A nanobody against the Veg protein, one variant at a time

The starting design was a nanobody that sat with its third binding loop, CDR3, laid across helices of the Veg protein from Bacillota and paired with one of its strands. All the complexes described here were computed models, and every outcome was a prediction drawn from them, not a measurement.

The target sequence: MKPKTSIDSIRMKLDSHLGKRIKVRANEGRKRISVKEGILENTYPSIFVIRLDDESGRAVTWSYIDVLTDSVQIQFLEEAQEVSADS

The starting nanobody: EVQLVESGGGLVQPGGSLTLSCAASGFTVSDYDMAWYRQAPGKKRELVAYIDYGGSTIYMDSVKGRFTISRDNAKNSVYLQMNSLRAEDTAVYYCAKLVLRDTEIIIRIKIYWGQGTLVTVSS

Computed backbone of the complex, before any changes:
Amino acid sequence: MKPKTSIDSIRMKLDSHLGKRIKVRANEGRKRISVKEGILENTYPSIFVIRLDDESGRAVTWSYIDVLTDSVQIQFLEEAQEVSADS
Amino acid sequence: EVQLVESGGGLVQPGGSLTLSCAASGFTVSDYDMAWYRQAPGKKRELVAYIDYGGSTIYMDSVKGRFTISRDNAKNSVYLQMNSLRAEDTAVYYCAKLVLRDTEIIIRIKIYWGQGTLVTVSS
Repeated sequence: MKPKTSIDSIRMKLDSHLGKRIKVRANEGRKRISVKEGILENTYPSIFVIRLDDESGRAVTWSYIDVLTDSVQIQFLEEAQEVSADS
Repeated sequence: EVQLVESGGGLVQPGGSLTLSCAASGFTVSDYDMAWYRQAPGKKRELVAYIDYGGSTIYMDSVKGRFTISRDNAKNSVYLQMNSLRAEDTAVYYCAKLVLRDTEIIIRIKIYWGQGTLVTVSS
């Protein structure tokens, strides 16, 4: 079995949820917390993109390093009841 | 049981160099992503340098070219070589083990911290 880096593990988990709703909590320093919610639109080798739920239709990106350093936490929404349809 | 013991901090003049060491026990450092963080008085704890278990490294912009993270698997240790030190590098430096916790509903990292070692850069 090939060893996996933590980045590969994060990317594989995100890949399995492409097109699904996720919530991203970001620690922006000095105990400031930003929460963004939307659709996981793309994953790339070093970053992932969500399309926000708001009327702006903006996309926001984070790196996998942000997840690895606990600057960002990801919560999958609807996965307990609805995720199996995407395979 | 996970333990991380930092050493090597001290007082150094601007432009000087210092090597921080982190001796790990309870796990094998080469199996995990490891990092150094620092916290200056009144500031948030911030990432300084990161090394994944495969050896790839990432540095904060302000230390690129001056600091080098490395590990020695035989000694189960992680190092931070700090060169061209500046007053703004003064902080308590923390070694950290990073463990991915992914479940069916969440991805986050659990960070195991050392006790820290103080670096003071002053004339």

Residues are numbered sequentially along each chain, without an antibody scheme. In CDR3, I105 and I107 made backbone hydrogen bonds with target F76 and I74, while R108 formed a salt bridge with target D70. D33 in CDR1 hydrogen-bonded to target S6, and Y50 and I58 in CDR2 rested on target L68 and I65. Each trial was built on and compared with the best design so far, called the baseline.

Trial 1 changed I to H at position 111, where CDR3 leaned on target T69. The variant ranked about level with the baseline and was not kept. Histidine also lay against T69, suggesting that this contact did not require an aliphatic side chain.

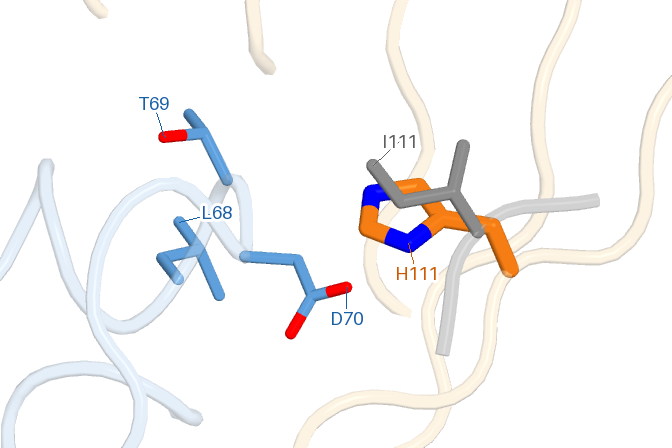
I to H at position 111, with the old side chain gray, the new one orange, and target L68, T69 and D70 blue. Only one of the repeated predictions is pictured each time, with dashes for its possible hydrogen bonds; the description keeps to bonds found in a majority of the models.

Trial 2 combined R to L at position 108 with I to M at position 109. The arginine had reached target D70 and Q73, and the isoleucine target L68 and D70. Predicted binding was weaker. The variant could not be placed reliably, so neither substitution could be singled out.

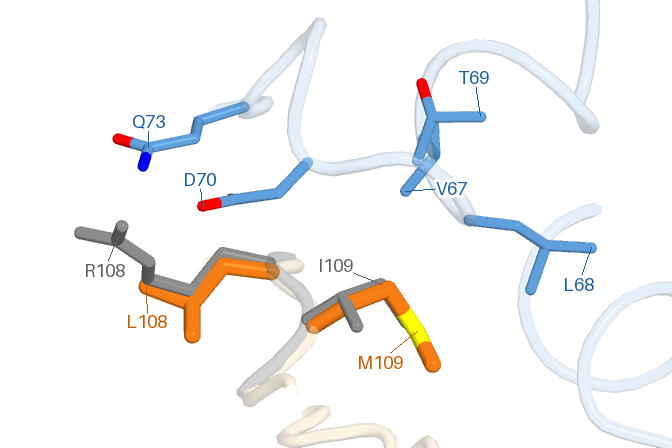
R to L at position 108 and I to M at position 109, near target L68, D70 and Q73.

Trial 3 changed D to G at position 102, a CDR3 residue that only brushed target K13. It ranked lower, and its pose was uncertain. Glycine may have loosened the loop, besides removing a negative charge near the lysine.

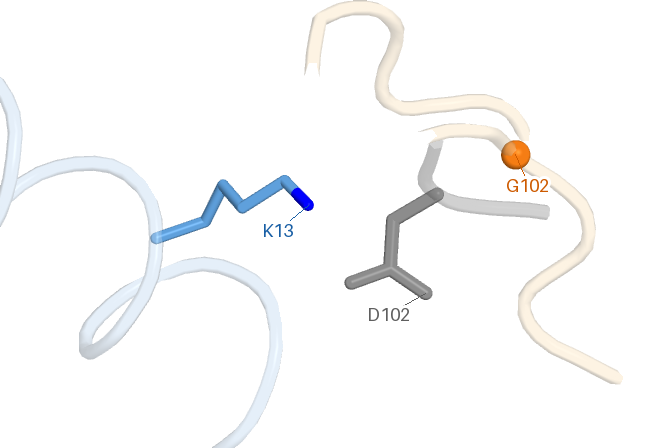
D to G at position 102, beside target K13.

Trial 4 paired I to K at position 106 with I to D at position 107. Binder I106 had skimmed the target strand, whereas I107 nestled among target I10, K13, L14, I74 and F76. The pair was predicted to diminish binding, and no dependable pose emerged. Burying a carboxylate among mostly hydrophobic neighbors was a plausible cost, although the new lysine could also have contributed.

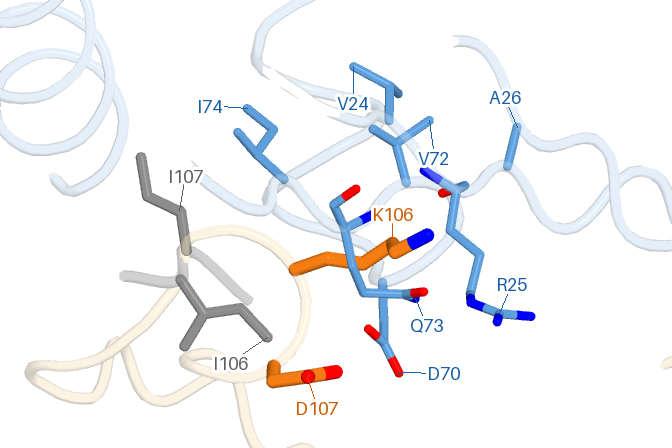
I to K at position 106 and I to D at position 107, overlaid on the baseline pose near target V72, Q73 and I74.

Trial 5 changed I to L at position 107, in that same cluster. This variant ranked higher and became the baseline. Leucine kept the backbone bond to target I74 and the surrounding contacts except L14, while binder L98 gained contact with target L68. Moving the side-chain branch farther from the backbone may have let the loop settle more comfortably.

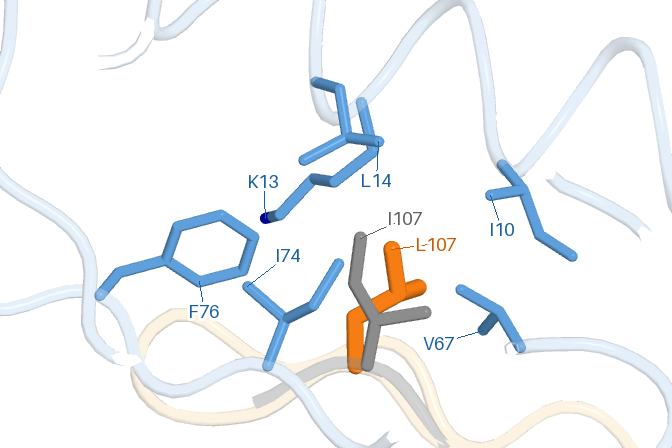
I to L at position 107, among target I10, K13, L14, I74 and F76.

Trial 6 changed R to W at position 108, which had paired with target D70 and rested on Q73. Predicted binding was essentially unchanged, and the baseline stayed. Tryptophan lost the salt bridge and only grazed target V72 and Q73. New contacts elsewhere, including a hydrogen bond from binder Y37 to the target L68 backbone, may have compensated.

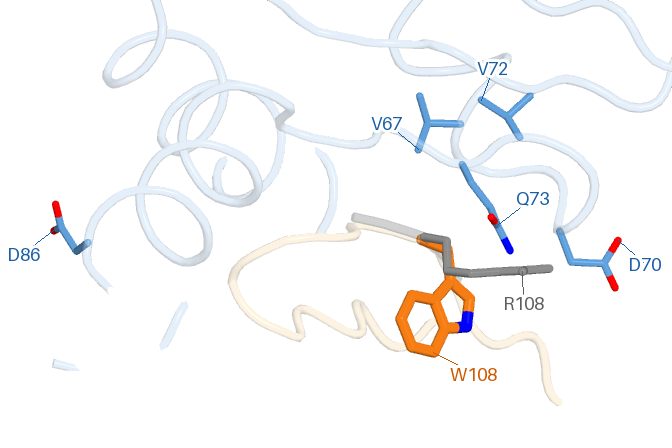
R to W at position 108, near target D70, V72 and Q73.

Trial 7 replaced the same partner of target D70 and Q73, changing R to K at position 108. It ranked lower. Lysine still touched Q73 but made no salt bridge, and none of the extra contacts seen with tryptophan appeared. Positive charge alone was apparently not enough.

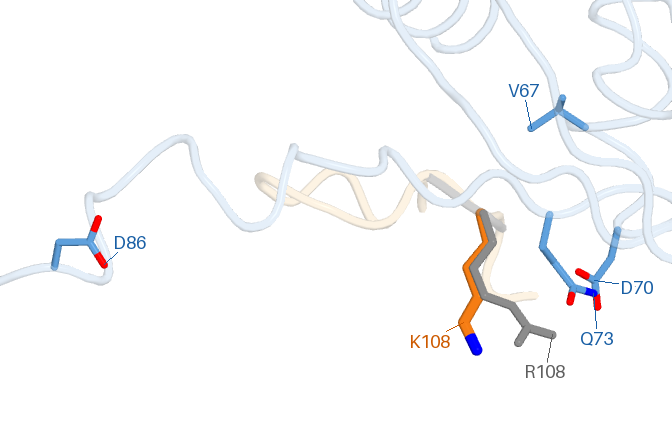
R to K at position 108, near target D70 and Q73.

Trial 8 combined L to I at position 107, in the hydrophobic cluster, with I to Y at position 109, which lay against target L68. Together they were predicted to diminish binding. Tyrosine hydrogen-bonded to target S6 and touched V67 and L68, but binder L100 and D102 lost their packing against target I10 and K13. Because position 107 also reverted to a less favored residue, the tyrosine's own effect remained unclear.

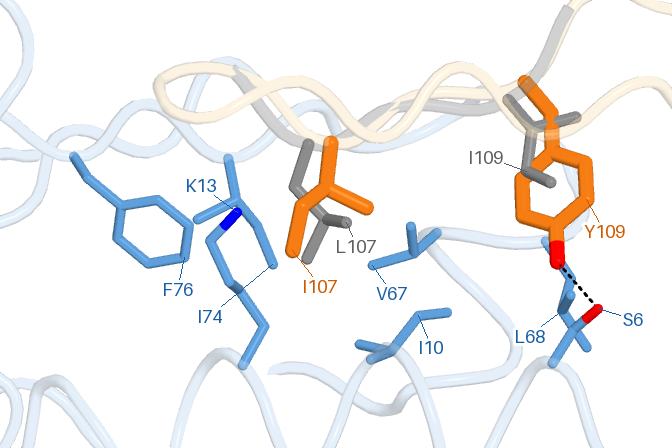
L to I at position 107 and I to Y at position 109, with target S6, I10, L68 and F76.

Trial 9 joined D to Y at position 102 with R to L at position 108. In the baseline, these residues formed salt bridges with target K13 and D70, respectively. Predicted binding was far weaker, with no trustworthy pose. Removing both charge pairs may have left CDR3 poorly anchored.

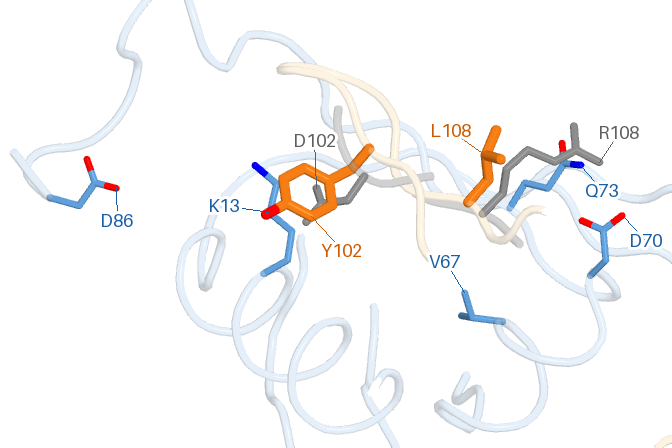
D to Y at position 102 and R to L at position 108, with target K13, D70 and Q73.

Trial 10 changed R to Y at position 101 and I to Y at position 111. The arginine had no consistent target partner, and the isoleucine now only brushed target T69 and D70. The variant ranked lower. Binder Y101 found no lasting contact, while Y111 rested on target T69 and hydrogen-bonded to the L68 backbone. These contacts did not explain the decline.

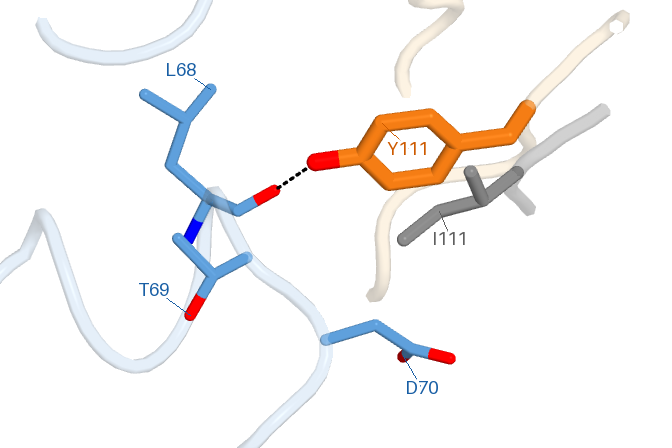
I to Y at position 111, near target L68, T69 and D70.

Trial 11 moved to CDR1, changing D to H at position 33, the hydrogen-bond partner of target S6. The substitution was predicted to diminish binding. Histidine nevertheless kept that bond and added packing against S6, so the cause was unclear. Aspartate's charge or smaller size may have mattered.

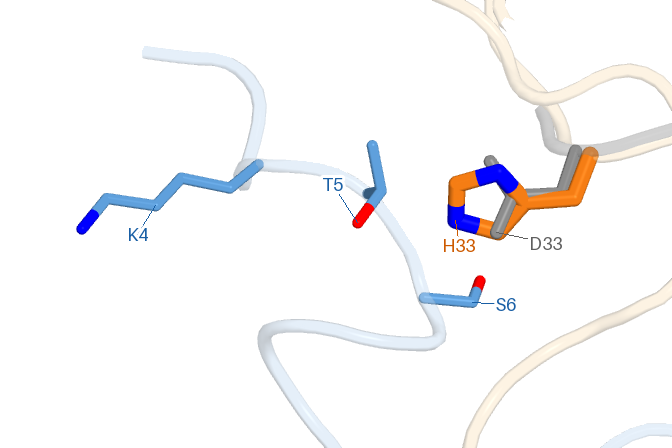
D to H at position 33, beside target K4, T5 and S6.

Trial 12 paired E to W at position 104 with I to S at position 111. Both CDR3 residues had been peripheral, the glutamate near target K13 and F76, the isoleucine near target T69 and D70. The design ranked far lower and lacked a reliable pose. Light contact was thus no guarantee of tolerance, though either substitution could have been responsible.

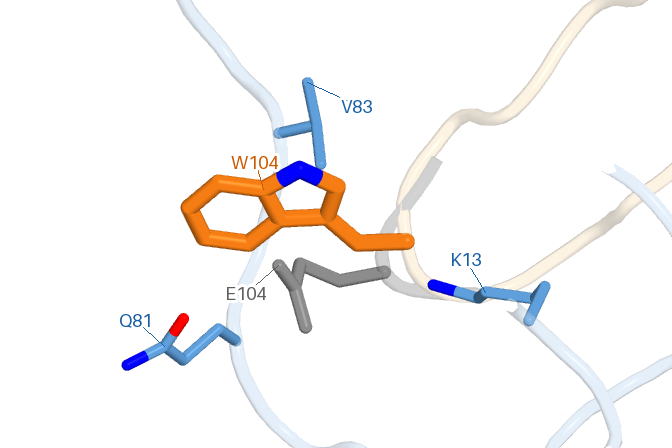
E to W at position 104, near target K13, Q81 and V83.

Trial 13 changed I to E at position 109, against target L68. The ranking hardly moved, and isoleucine stayed. Glutamate touched target L68 and D70, while binder L107 gained target V67 and binder L98 lost target L68. The site appeared to tolerate a polar side chain.

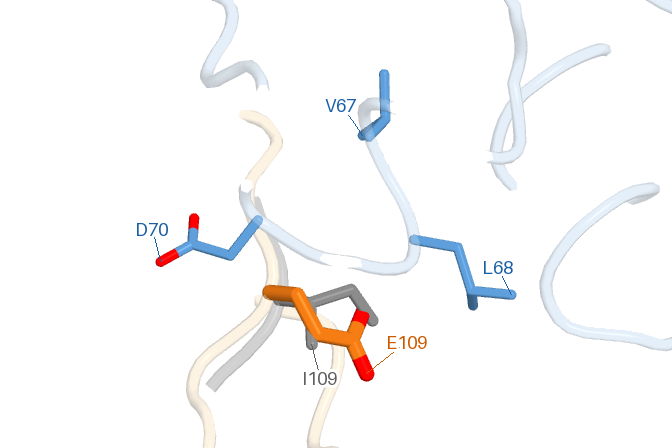
I to E at position 109, with target V67, L68 and D70.

Trial 14 changed T to V at position 103, a CDR3 residue linked to target K13 by a backbone hydrogen bond. Predicted binding weakened. Valine held no steady contact, although other binder residues gained some. Since the two side chains are similar in size, the threonine hydroxyl may have helped shape the loop for that bond.

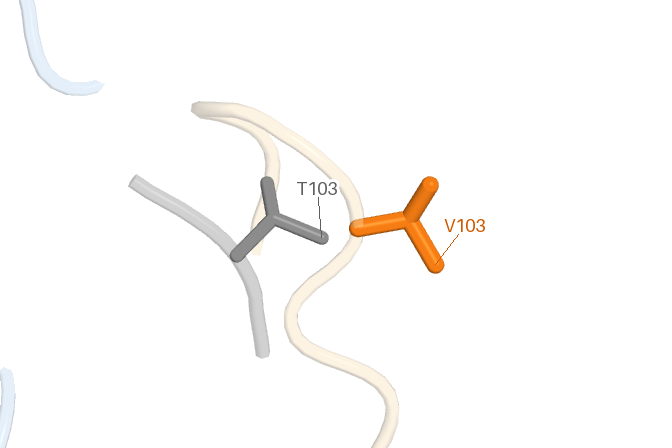
T to V at position 103, with no target residue near enough to be drawn.

Trial 15 changed D to I at position 52, where CDR2 met target T5. This variant ranked lower. Isoleucine touched the same threonine, so the contacts offered no explanation.

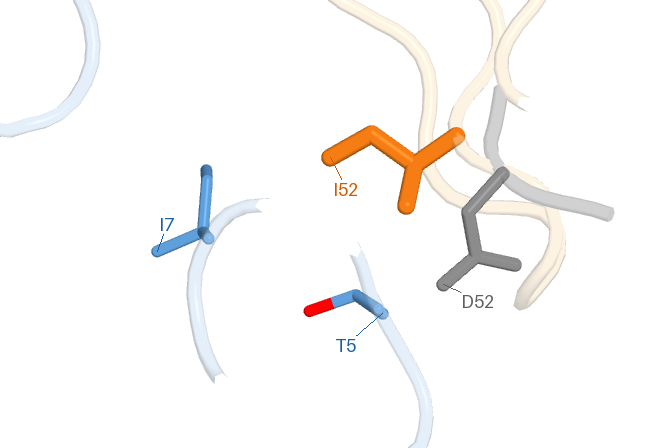
D to I at position 52, near target T5 and I7.

Trial 16 changed R to N at position 108, again facing target D70 and Q73. Binding was predicted to be weaker. Asparagine retained only the Q73 contact, and as with lysine, the likely cost was a salt bridge lost without compensation.

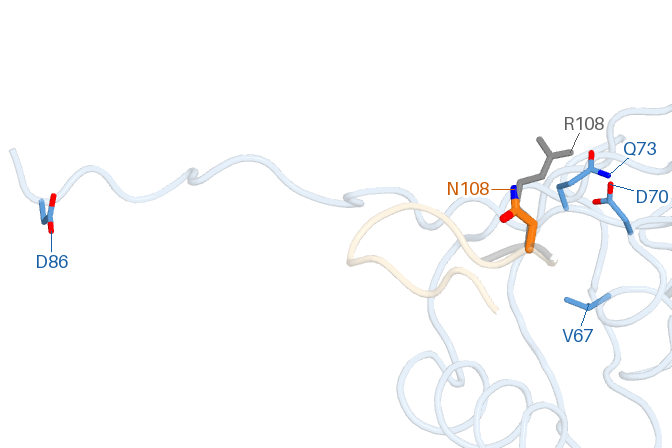
R to N at position 108, near target D70 and Q73.

Trial 17 changed I to T at position 109, the neighbor of target L68. It ranked far higher and became the baseline, with L107 carried along. Threonine still touched L68 and added hydrogen bonds to the backbone of target V67 and L68, while binder L107 reached V67. Backbone groups near a helix end often lack partners, and a short hydroxyl-bearing side chain probably suited them in a way that isoleucine and the longer glutamate could not.

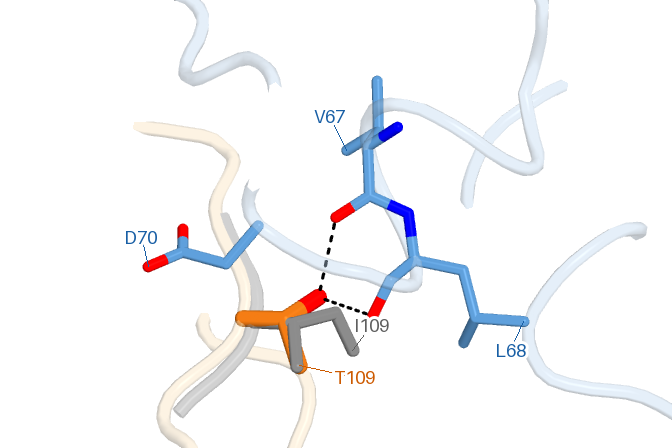
I to T at position 109, with target V67, L68 and D70.

Trial 18 changed I to M at position 105, whose backbone paired with target F76. Predicted binding stayed about the same, and the substitution was dropped. Methionine preserved the pairing and also touched target L77, suggesting that the backbone mattered more here than the extra packing.

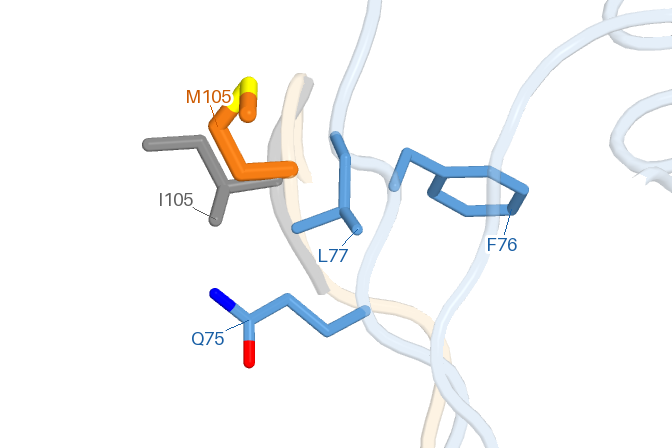
I to M at position 105, beside target Q75, F76 and L77.

Trial 19 combined R to I at position 101 with I to H at position 111. The arginine had no stable contact, and the isoleucine at 111 now rested on target D70. The pair was predicted to boost binding and was kept. Binder H111 lay against target T69, while I101 remained without a steady partner. Histidine alone had been neutral on the starting design, so the gain could have come from position 101, from histidine in the altered loop, or from both.

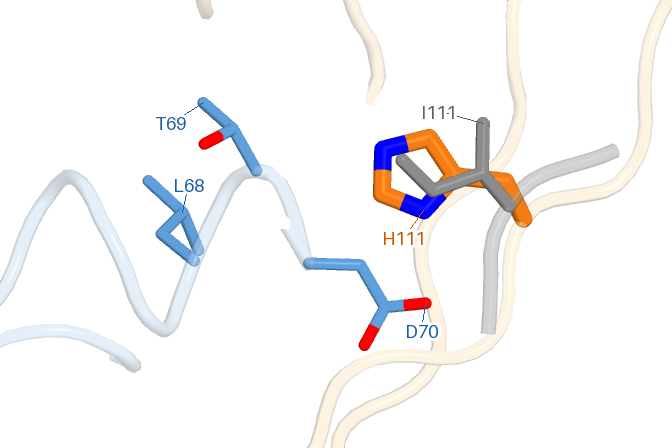
I to H at position 111, near target L68, T69 and D70.

That design was the best overall. It differed from the start by carrying I101, L107, T109 and H111, ranked far higher, and had a confidently modeled interface.

The final nanobody: EVQLVESGGGLVQPGGSLTLSCAASGFTVSDYDMAWYRQAPGKKRELVAYIDYGGSTIYMDSVKGRFTISRDNAKNSVYLQMNSLRAEDTAVYYCAKLVLIDTEIILRTKHYWGQGTLVTVSS

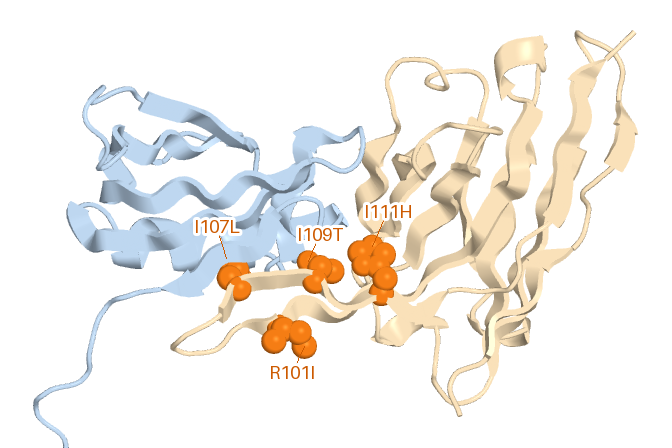
The whole final complex, with the target pale blue, the binder pale orange and the side chains that differ from the start as orange spheres.

Against this target, the predictions favored a CDR3 that paired its backbone with target I74 and F76 through positions 107 and 105. They preferred leucine at 107 for the hydrophobic cluster and, most strongly, threonine at 109 for the backbone of target V67 and L68. Around that core, they favored aspartate at 102 and threonine at 103 facing target K13, and arginine at 108 facing target D70, although tryptophan ranked similarly there. Isoleucine at 101 and histidine at 111 were favored as a pair.

The predictions argued against glycine at 102, valine at 103, lysine or asparagine at 108, and trading the aspartates at 33 and 52 for histidine and isoleucine. They also disfavored placing charges at 106 and 107 together and, especially, removing both salt bridges or combining tryptophan at 104 with serine at 111.